The target was Pcc1, an archaeal protein annotated as a transcription factor.

Target sequence: MHKAEFVLEFETEKEAKIIFNSLYPEIKHRIPKTMVETKLSKSKIFLTICANTTSSLRAACNSYLRWIKTAVDVKDKISK

Starting nanobody (VHH) binder, numbered sequentially along the chain: EVQLVESGGGLVQAGGSLRLSCVASGISIRNAIMAWYRQPPGNERDWVATILRRTTGYADSVKGRFTVSRDNAKNTLYLQMNSLEPEDTATYYCWDLEREIWGQGTLVTVSS

Here is the predicted structure of the unmutated complex.
Amino acid sequence: MHKAEFVLEFETEKEAKIIFNSLYPEIKHRIPKTMVETKLSKSKIFLTICANTTSSLRAACNSYLRWIKTAVDVKDKISK
Amino acid sequence: EVQLVESGGGLVQAGGSLRLSCVASGISIRNAIMAWYRQPPGNERDWVATILRRTTGYADSVKGRFTVSRDNAKNTLYLQMNSLEPEDTATYYCWDLEREIWGQGTLVTVSS
């Protein structure tokens, strides 16, 4: 079992909640051979990803990270 | 042309520390999803740490011992490795997730 732990830190609780709510549907769309846990706490999101192989873990992490960056980029564009 | 060049690898005793650097050219790493991977001898590349803006993530095996950071002015990614163990022996690679570009790697050997 291979595990990755992320701490996503945001400027405000509102921003964190927006990103968290956007991330949750992607987590519900399971990535094969992975398990994902997530928690929102104030301005931080904790994301834990587990997989049986390093390649599956890498694929899952890459997918969620790309999604997170897209969501953050959209939020930044709207703020301007 | 995007290039990633790692440095700072070497031989270190167990319990020691080492800081790796990855200098990026052709892109700004300010908003990039950057990562460190390592390839132990005879094994696949394993994820070590990732940074995106103020977000950091770590593999369980290195959490609490390794710290990823960057210097946007120098366009350089860092990996501070503390409390090194022989199991940390590997070639360490810098990686740009979105462009799928690897550096050439820097060898870290941890002796017991």

All structures described here, and the effect of every mutation on binding, were predicted computationally rather than measured.

The first variant carried T56D in the binder's CDR2, where Thr56 formed a main-chain hydrogen bond with Val7 in a strand of the target. The mutation was predicted to weaken binding and was dropped. The variant could not be placed reliably on the target, so its contacts were unknown. Aspartate is less suited to strands than threonine, and it may have disturbed the backbone pairing.

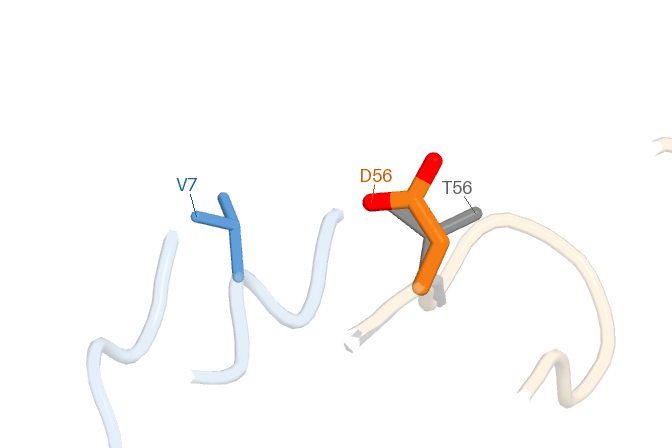
T56D is shown beside target Val7, with the old side chain in gray, the new one in orange and the target in blue. Dashes in these pictures mark polar contacts in a single prediction; some don't hold up in repeat predictions, and the text doesn't count them.

T55I changed the neighboring CDR2 residue, Thr55, which rested against target Leu8. Predicted binding was about the same, and the parent sequence was retained. Ile55 also lay against Leu8. Binder Arg54 gained a salt bridge to target Glu9, and binder Asp60 gained a hydrogen bond to the backbone of target Lys3 and no longer sat near the like charge of Glu5. These gains may have been offset by the loss of contact between binder Thr50 and target Phe6, and between binder Trp95 and target Asn62.

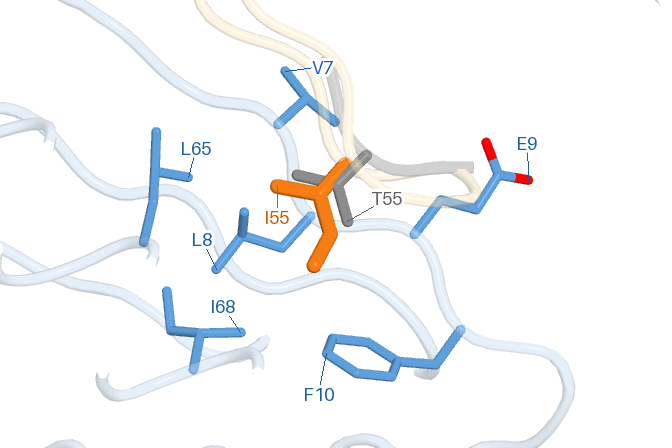
T55I is shown with target Val7, Leu8, Glu9, Phe10, Leu65 and Ile68.

R53V replaced a CDR2 arginine that lay against Val72 and formed a salt bridge with Asp76, both in a helical part of the target. This variant was predicted to diminish binding and was not kept. No dependable model of its complex emerged. Valine is short and uncharged, so loss of the reach and charge needed to pair with Asp76 was a likely cause.

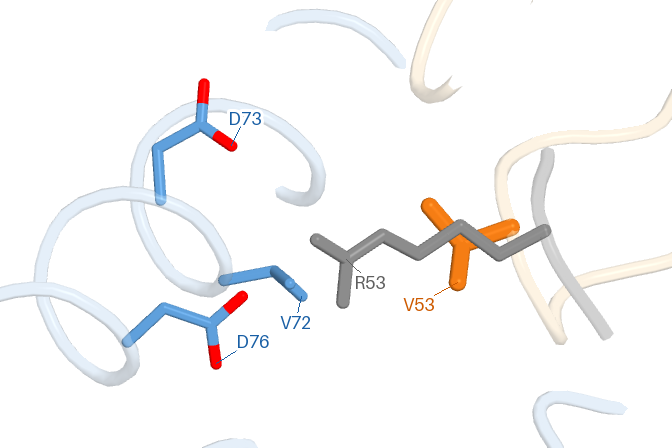
R53V is shown near target Val72, Asp73 and Asp76.

In CDR1, I33M altered an isoleucine nestled against target Leu65, Arg66 and Lys69. It left predicted binding essentially unchanged, and Ile33 stayed. Met33 touched Leu65 and Lys69 but not Arg66. Binder Tyr37, Leu52 and Arg54 picked up contacts with target Asn62, Val72 and Glu11, respectively, while binder Thr50, Arg53 and Thr56 lost theirs with Phe6, Val72 and Val7. A flexible, nonpolar methionine seemed able to do much the same job as isoleucine.

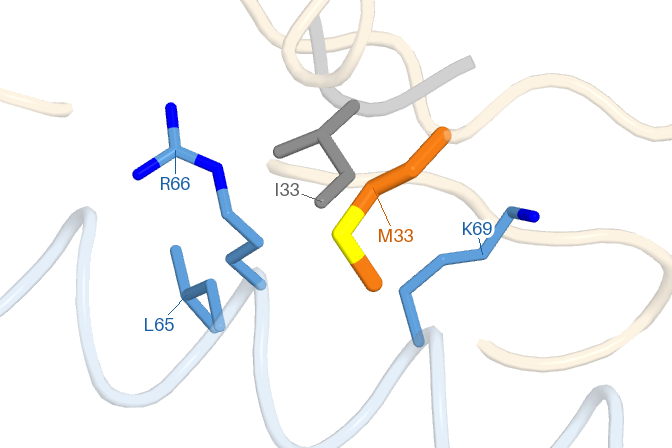
I33M is shown against target Leu65, Arg66 and Lys69.

E100K reversed the charge of a CDR3 glutamate that only grazed target Arg66. No appreciable change in binding was predicted, and the mutation was not adopted. Lys100 had no lasting contact with the target, and binder Thr50 and Trp95 drew away from target Phe6 and Asn62. The position was probably too peripheral for its charge to matter much.

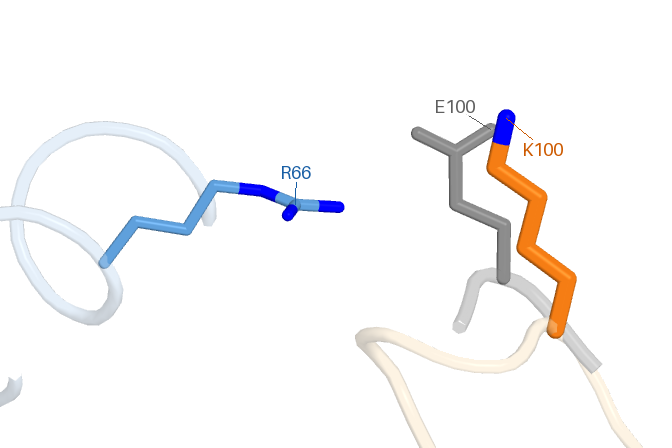
E100K is shown with target Arg66.

T55H put a histidine in place of binder Thr55, the residue next to target Leu8. Binding was predicted to weaken, so the parent sequence stood. The variant's position on the target was uncertain. Since isoleucine had been tolerated here, the bulkier, more polar imidazole ring may have been a poor match for the surface around Leu8.

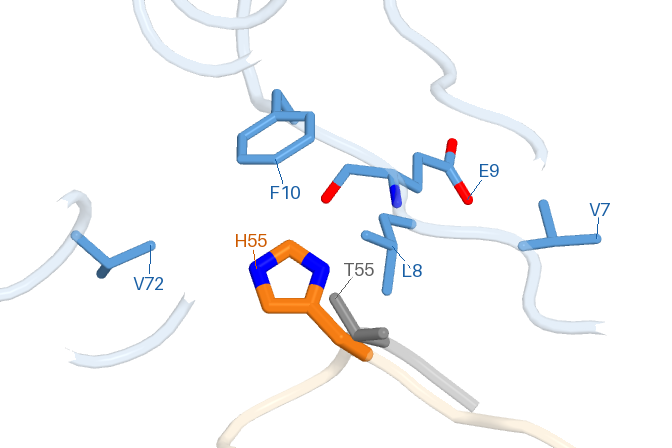
T55H is shown with target Val7, Leu8, Glu9, Phe10 and Val72.

L97H changed a CDR3 leucine that leaned on target Asn62 and Arg66. Predicted binding held about level, and Leu97 was retained. His97 stayed against Asn62 and formed a hydrogen bond to it, but no longer lay against Arg66. The new polar interaction may have roughly made up for the lost packing.

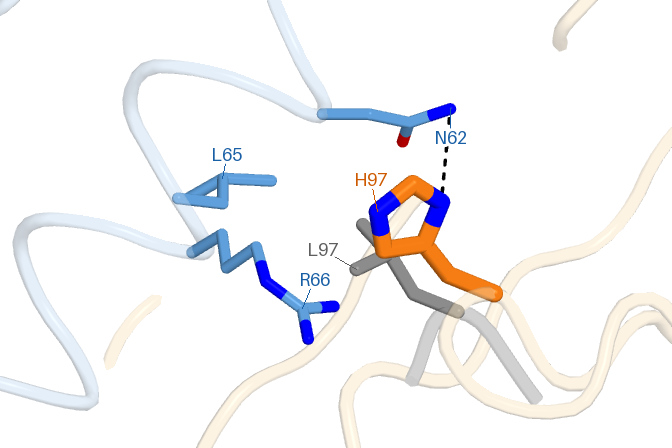
L97H is shown beside target Asn62, Leu65 and Arg66.

E98Y replaced the adjacent CDR3 glutamate, which lay along target Lys69 and formed a salt bridge with it. The mutation was predicted to diminish binding and was set aside. It gave no trustworthy bound structure. Tyrosine can lie against a lysine side chain but offers no negative charge, which suggested that the charge was useful here.

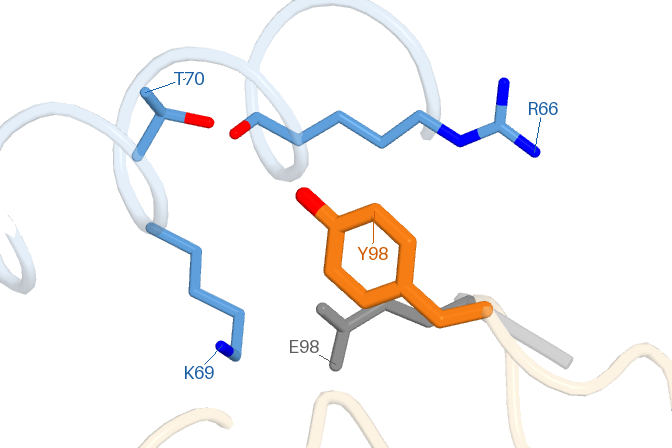
E98Y is shown with target Arg66, Lys69 and Thr70.

E98R exchanged the same glutamate, the partner of target Lys69, for arginine. Weaker binding was again predicted, and Glu98 remained in the parent sequence. The complex was too uncertain for contacts to be read, but a positive charge facing Lys69 would be expected to repel it. Taken together, the tyrosine and arginine variants pointed to a preference for an acidic residue.

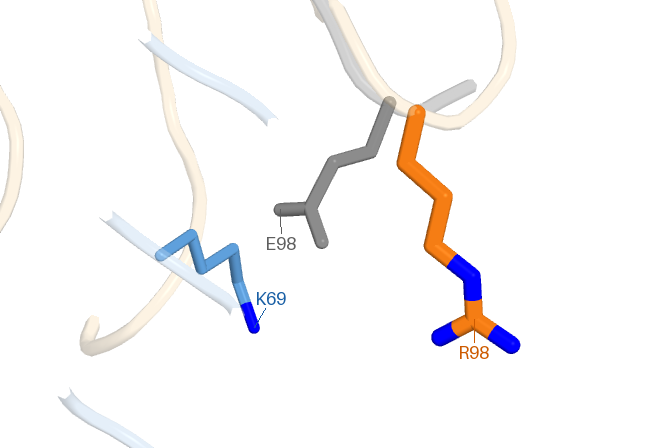
E98R is shown next to target Lys69.

A59D introduced an aspartate at a CDR2 alanine that made only glancing contact with target Lys3. The variant was predicted to bind about as well as the parent sequence and was not carried forward. Asp59 merely brushed target Lys3 and Leu57, and binder Trp95 lost its contact with target Asn62. No salt bridge formed with the nearby lysine, which may explain why the added charge brought no benefit.

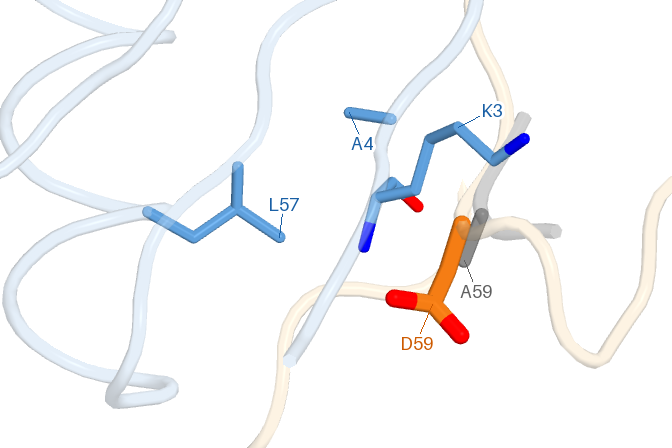
A59D is shown with target Lys3, Ala4 and Leu57.

L52F substituted phenylalanine for a CDR2 leucine that sat against target Lys69. It was predicted to strengthen binding, and the variant became the parent sequence. Phe52 kept the Lys69 contact and also reached target Val72, although binder Trp95 no longer touched target Asn62. The larger ring probably covered more of the nonpolar surface formed by the valine and the hydrocarbon portion of the lysine.

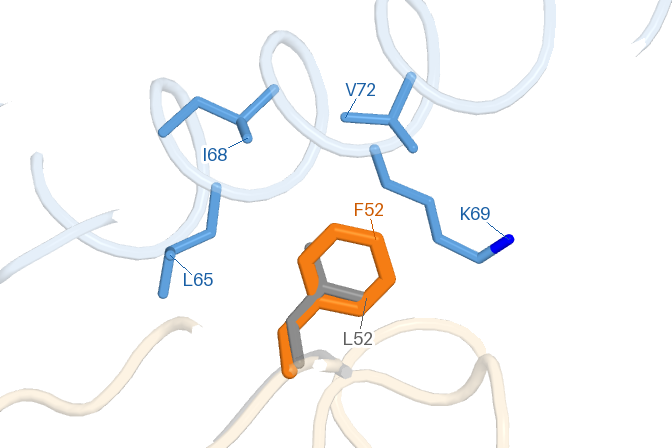
L52F is shown against target Leu65, Ile68, Lys69 and Val72.

Y58W was made on the L52F parent sequence, at a CDR2 tyrosine whose backbone was hydrogen-bonded to that of target Glu5. This mutation was predicted to boost binding greatly, making L52F+Y58W the parent sequence. Trp58 preserved the backbone bond and added side-chain packing against target Glu5 and Val7. Elsewhere the binder lost the contact of Thr50 with target Phe6, a salt bridge from Arg54 to target Glu11 and a backbone hydrogen bond from Leu97 to target Arg66. Laying the broad indole ring across the target strand apparently outweighed those losses.

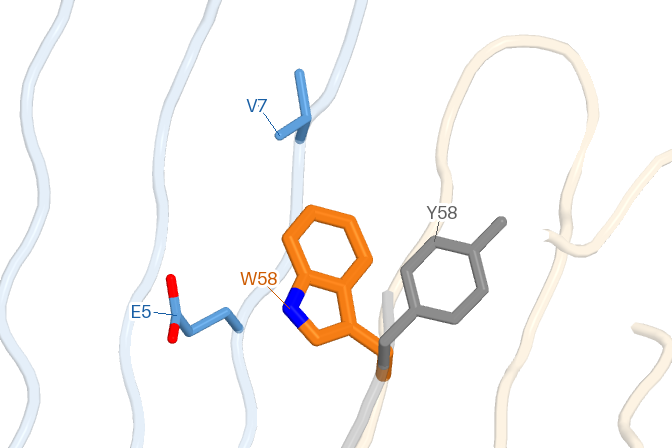
Y58W is shown beside target Glu5 and Val7.

I33Q placed a glutamine in CDR1, where Ile33 now contacted target Leu65 and Lys69. Binding was predicted to weaken sharply, and the mutation was discarded. Gln33 still touched Leu65 but not Lys69. Binder Asn31 also lost a backbone hydrogen bond to Lys69, and binder Trp58 lost its packing against target Glu5. Glutamine is close in size to the methionine tolerated in the starting sequence, so the likely problem was its polar amide in a site suited to hydrocarbon.

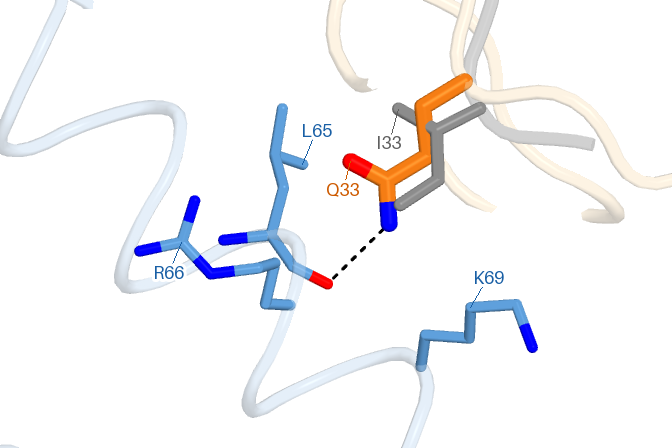
I33Q is shown with target Leu65, Arg66 and Lys69.

I33Y swapped the same isoleucine, lying against target Leu65 and Lys69, for tyrosine. It too was predicted to diminish binding greatly, and the parent sequence was unchanged. Tyr33 touched both residues, and binder Tyr37, Arg54 and Glu100 gained interactions with target Asn62, Glu11 and Arg66, respectively. However, binder Asn31 lost its backbone hydrogen bond to Lys69, and Arg54 lost both its main-chain pairing and its packing with target Glu9. This exchange of contacts did not clearly explain so large an effect, though the rigid ring may have pushed the neighboring loops out of place.

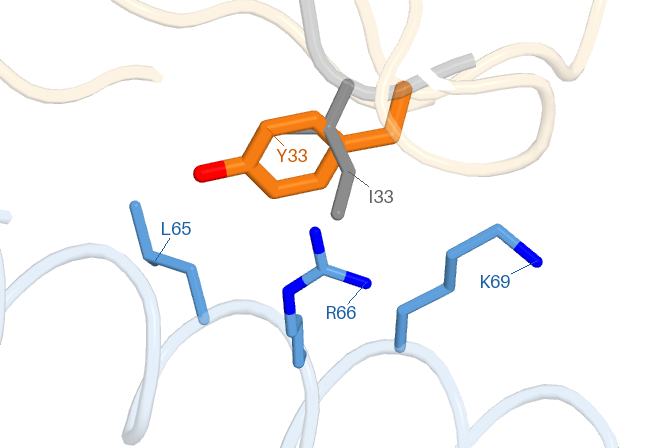
I33Y is shown near target Leu65, Arg66 and Lys69.

T55I was then made on the L52F+Y58W parent sequence, in which Thr55 still rested against target Leu8. This time it was predicted to strengthen binding, and the parent sequence became L52F+T55I+Y58W. Ile55 touched the same leucine, and no contacts changed elsewhere. Isoleucine keeps the branched, strand-favoring shape of threonine while presenting a wholly nonpolar side chain, which plausibly suited Leu8. The contacts did not reveal why it helped here after being neutral earlier, but its value appeared to depend on the surrounding CDR2 sequence.

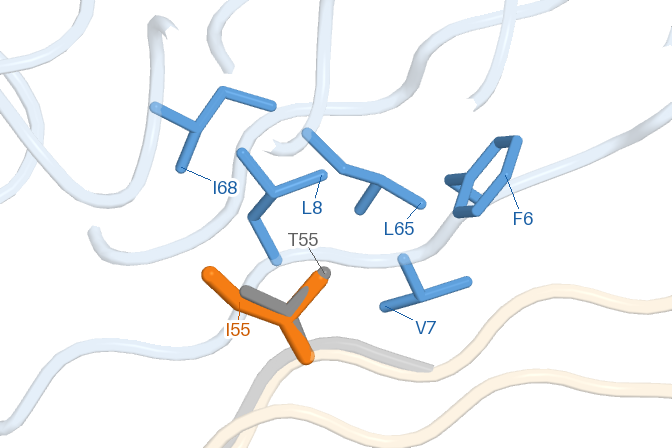
T55I is shown with target Phe6, Val7, Leu8, Leu65 and Ile68.

I33R introduced arginine where binder Ile33 met target Leu65 and Lys69. Much weaker binding was predicted, and the mutation was not kept. No reliable bound arrangement was found. A long, positively charged side chain would probably be ill suited both to nonpolar Leu65 and to the nearby charges of target Arg66 and Lys69.

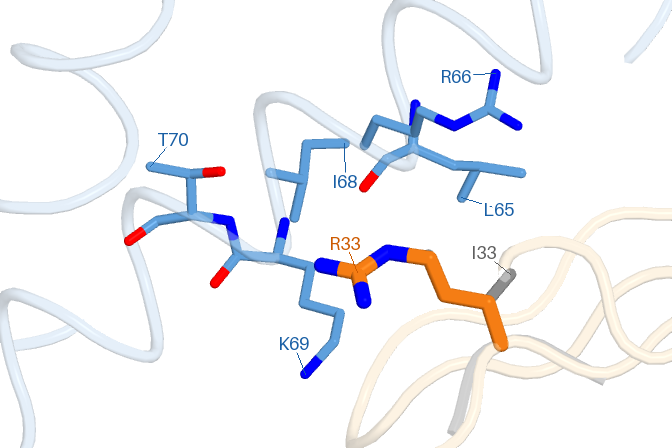
I33R is shown overlaid on the pose of the parent sequence, with target Leu65, Arg66, Ile68, Lys69 and Thr70.

The best design overall was L52F+T55I+Y58W. It was predicted to bind much more strongly than the starting nanobody, and its interface was modelled with moderate confidence.

Final sequence: EVQLVESGGGLVQAGGSLRLSCVASGISIRNAIMAWYRQPPGNERDWVATIFRRITGWADSVKGRFTVSRDNAKNTLYLQMNSLEPEDTATYYCWDLEREIWGQGTLVTVSS

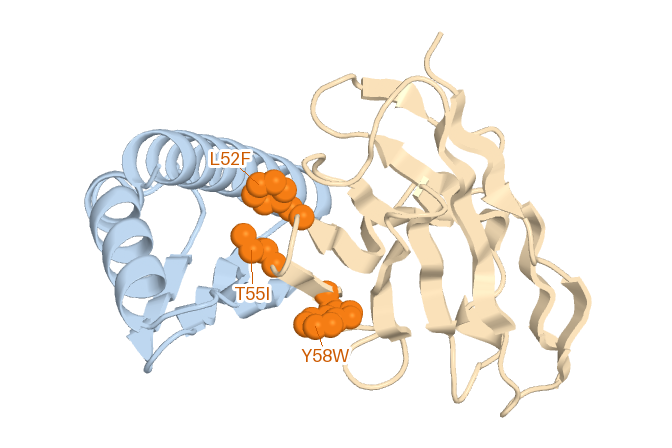
The whole final complex is shown with the target in pale blue, the binder in pale orange and the side chains changed by L52F+T55I+Y58W as orange spheres.

Overall, the predictions favored a binder that ran its CDR2 alongside the target's N-terminal strand, with the backbones of binder Arg54, Thr56, Trp58 and Asp60 bonded to those of target Glu9, Val7, Glu5 and Lys3. Along this stretch they preferred tryptophan at binder position 58 to cover target Val7, threonine over aspartate at 56, and isoleucine at 55 against target Leu8 once Phe52 and Trp58 were present. Framework residues Tyr37, Trp47 and Lys63 added contacts with target Arg58, Phe6 and Glu5, respectively, but were never varied.

Against the target's helical surface, the predictions favored phenylalanine at binder position 52 by target Lys69, and a nonpolar, nonaromatic residue such as isoleucine at 33 against Leu65 and Lys69. They also favored complementary charges, with binder Arg53 facing target Asp73 and Asp76 and binder Glu98 beside Lys69, although the latter pair touched without a salt bridge in the final model. The mutations at binder positions 59, 97 and 100 made little difference. The choices most strongly disfavored were glutamine, tyrosine and arginine at 33, followed by histidine at 55, aspartate at 56, and loss of the positive charge at 53 or the negative charge at 98.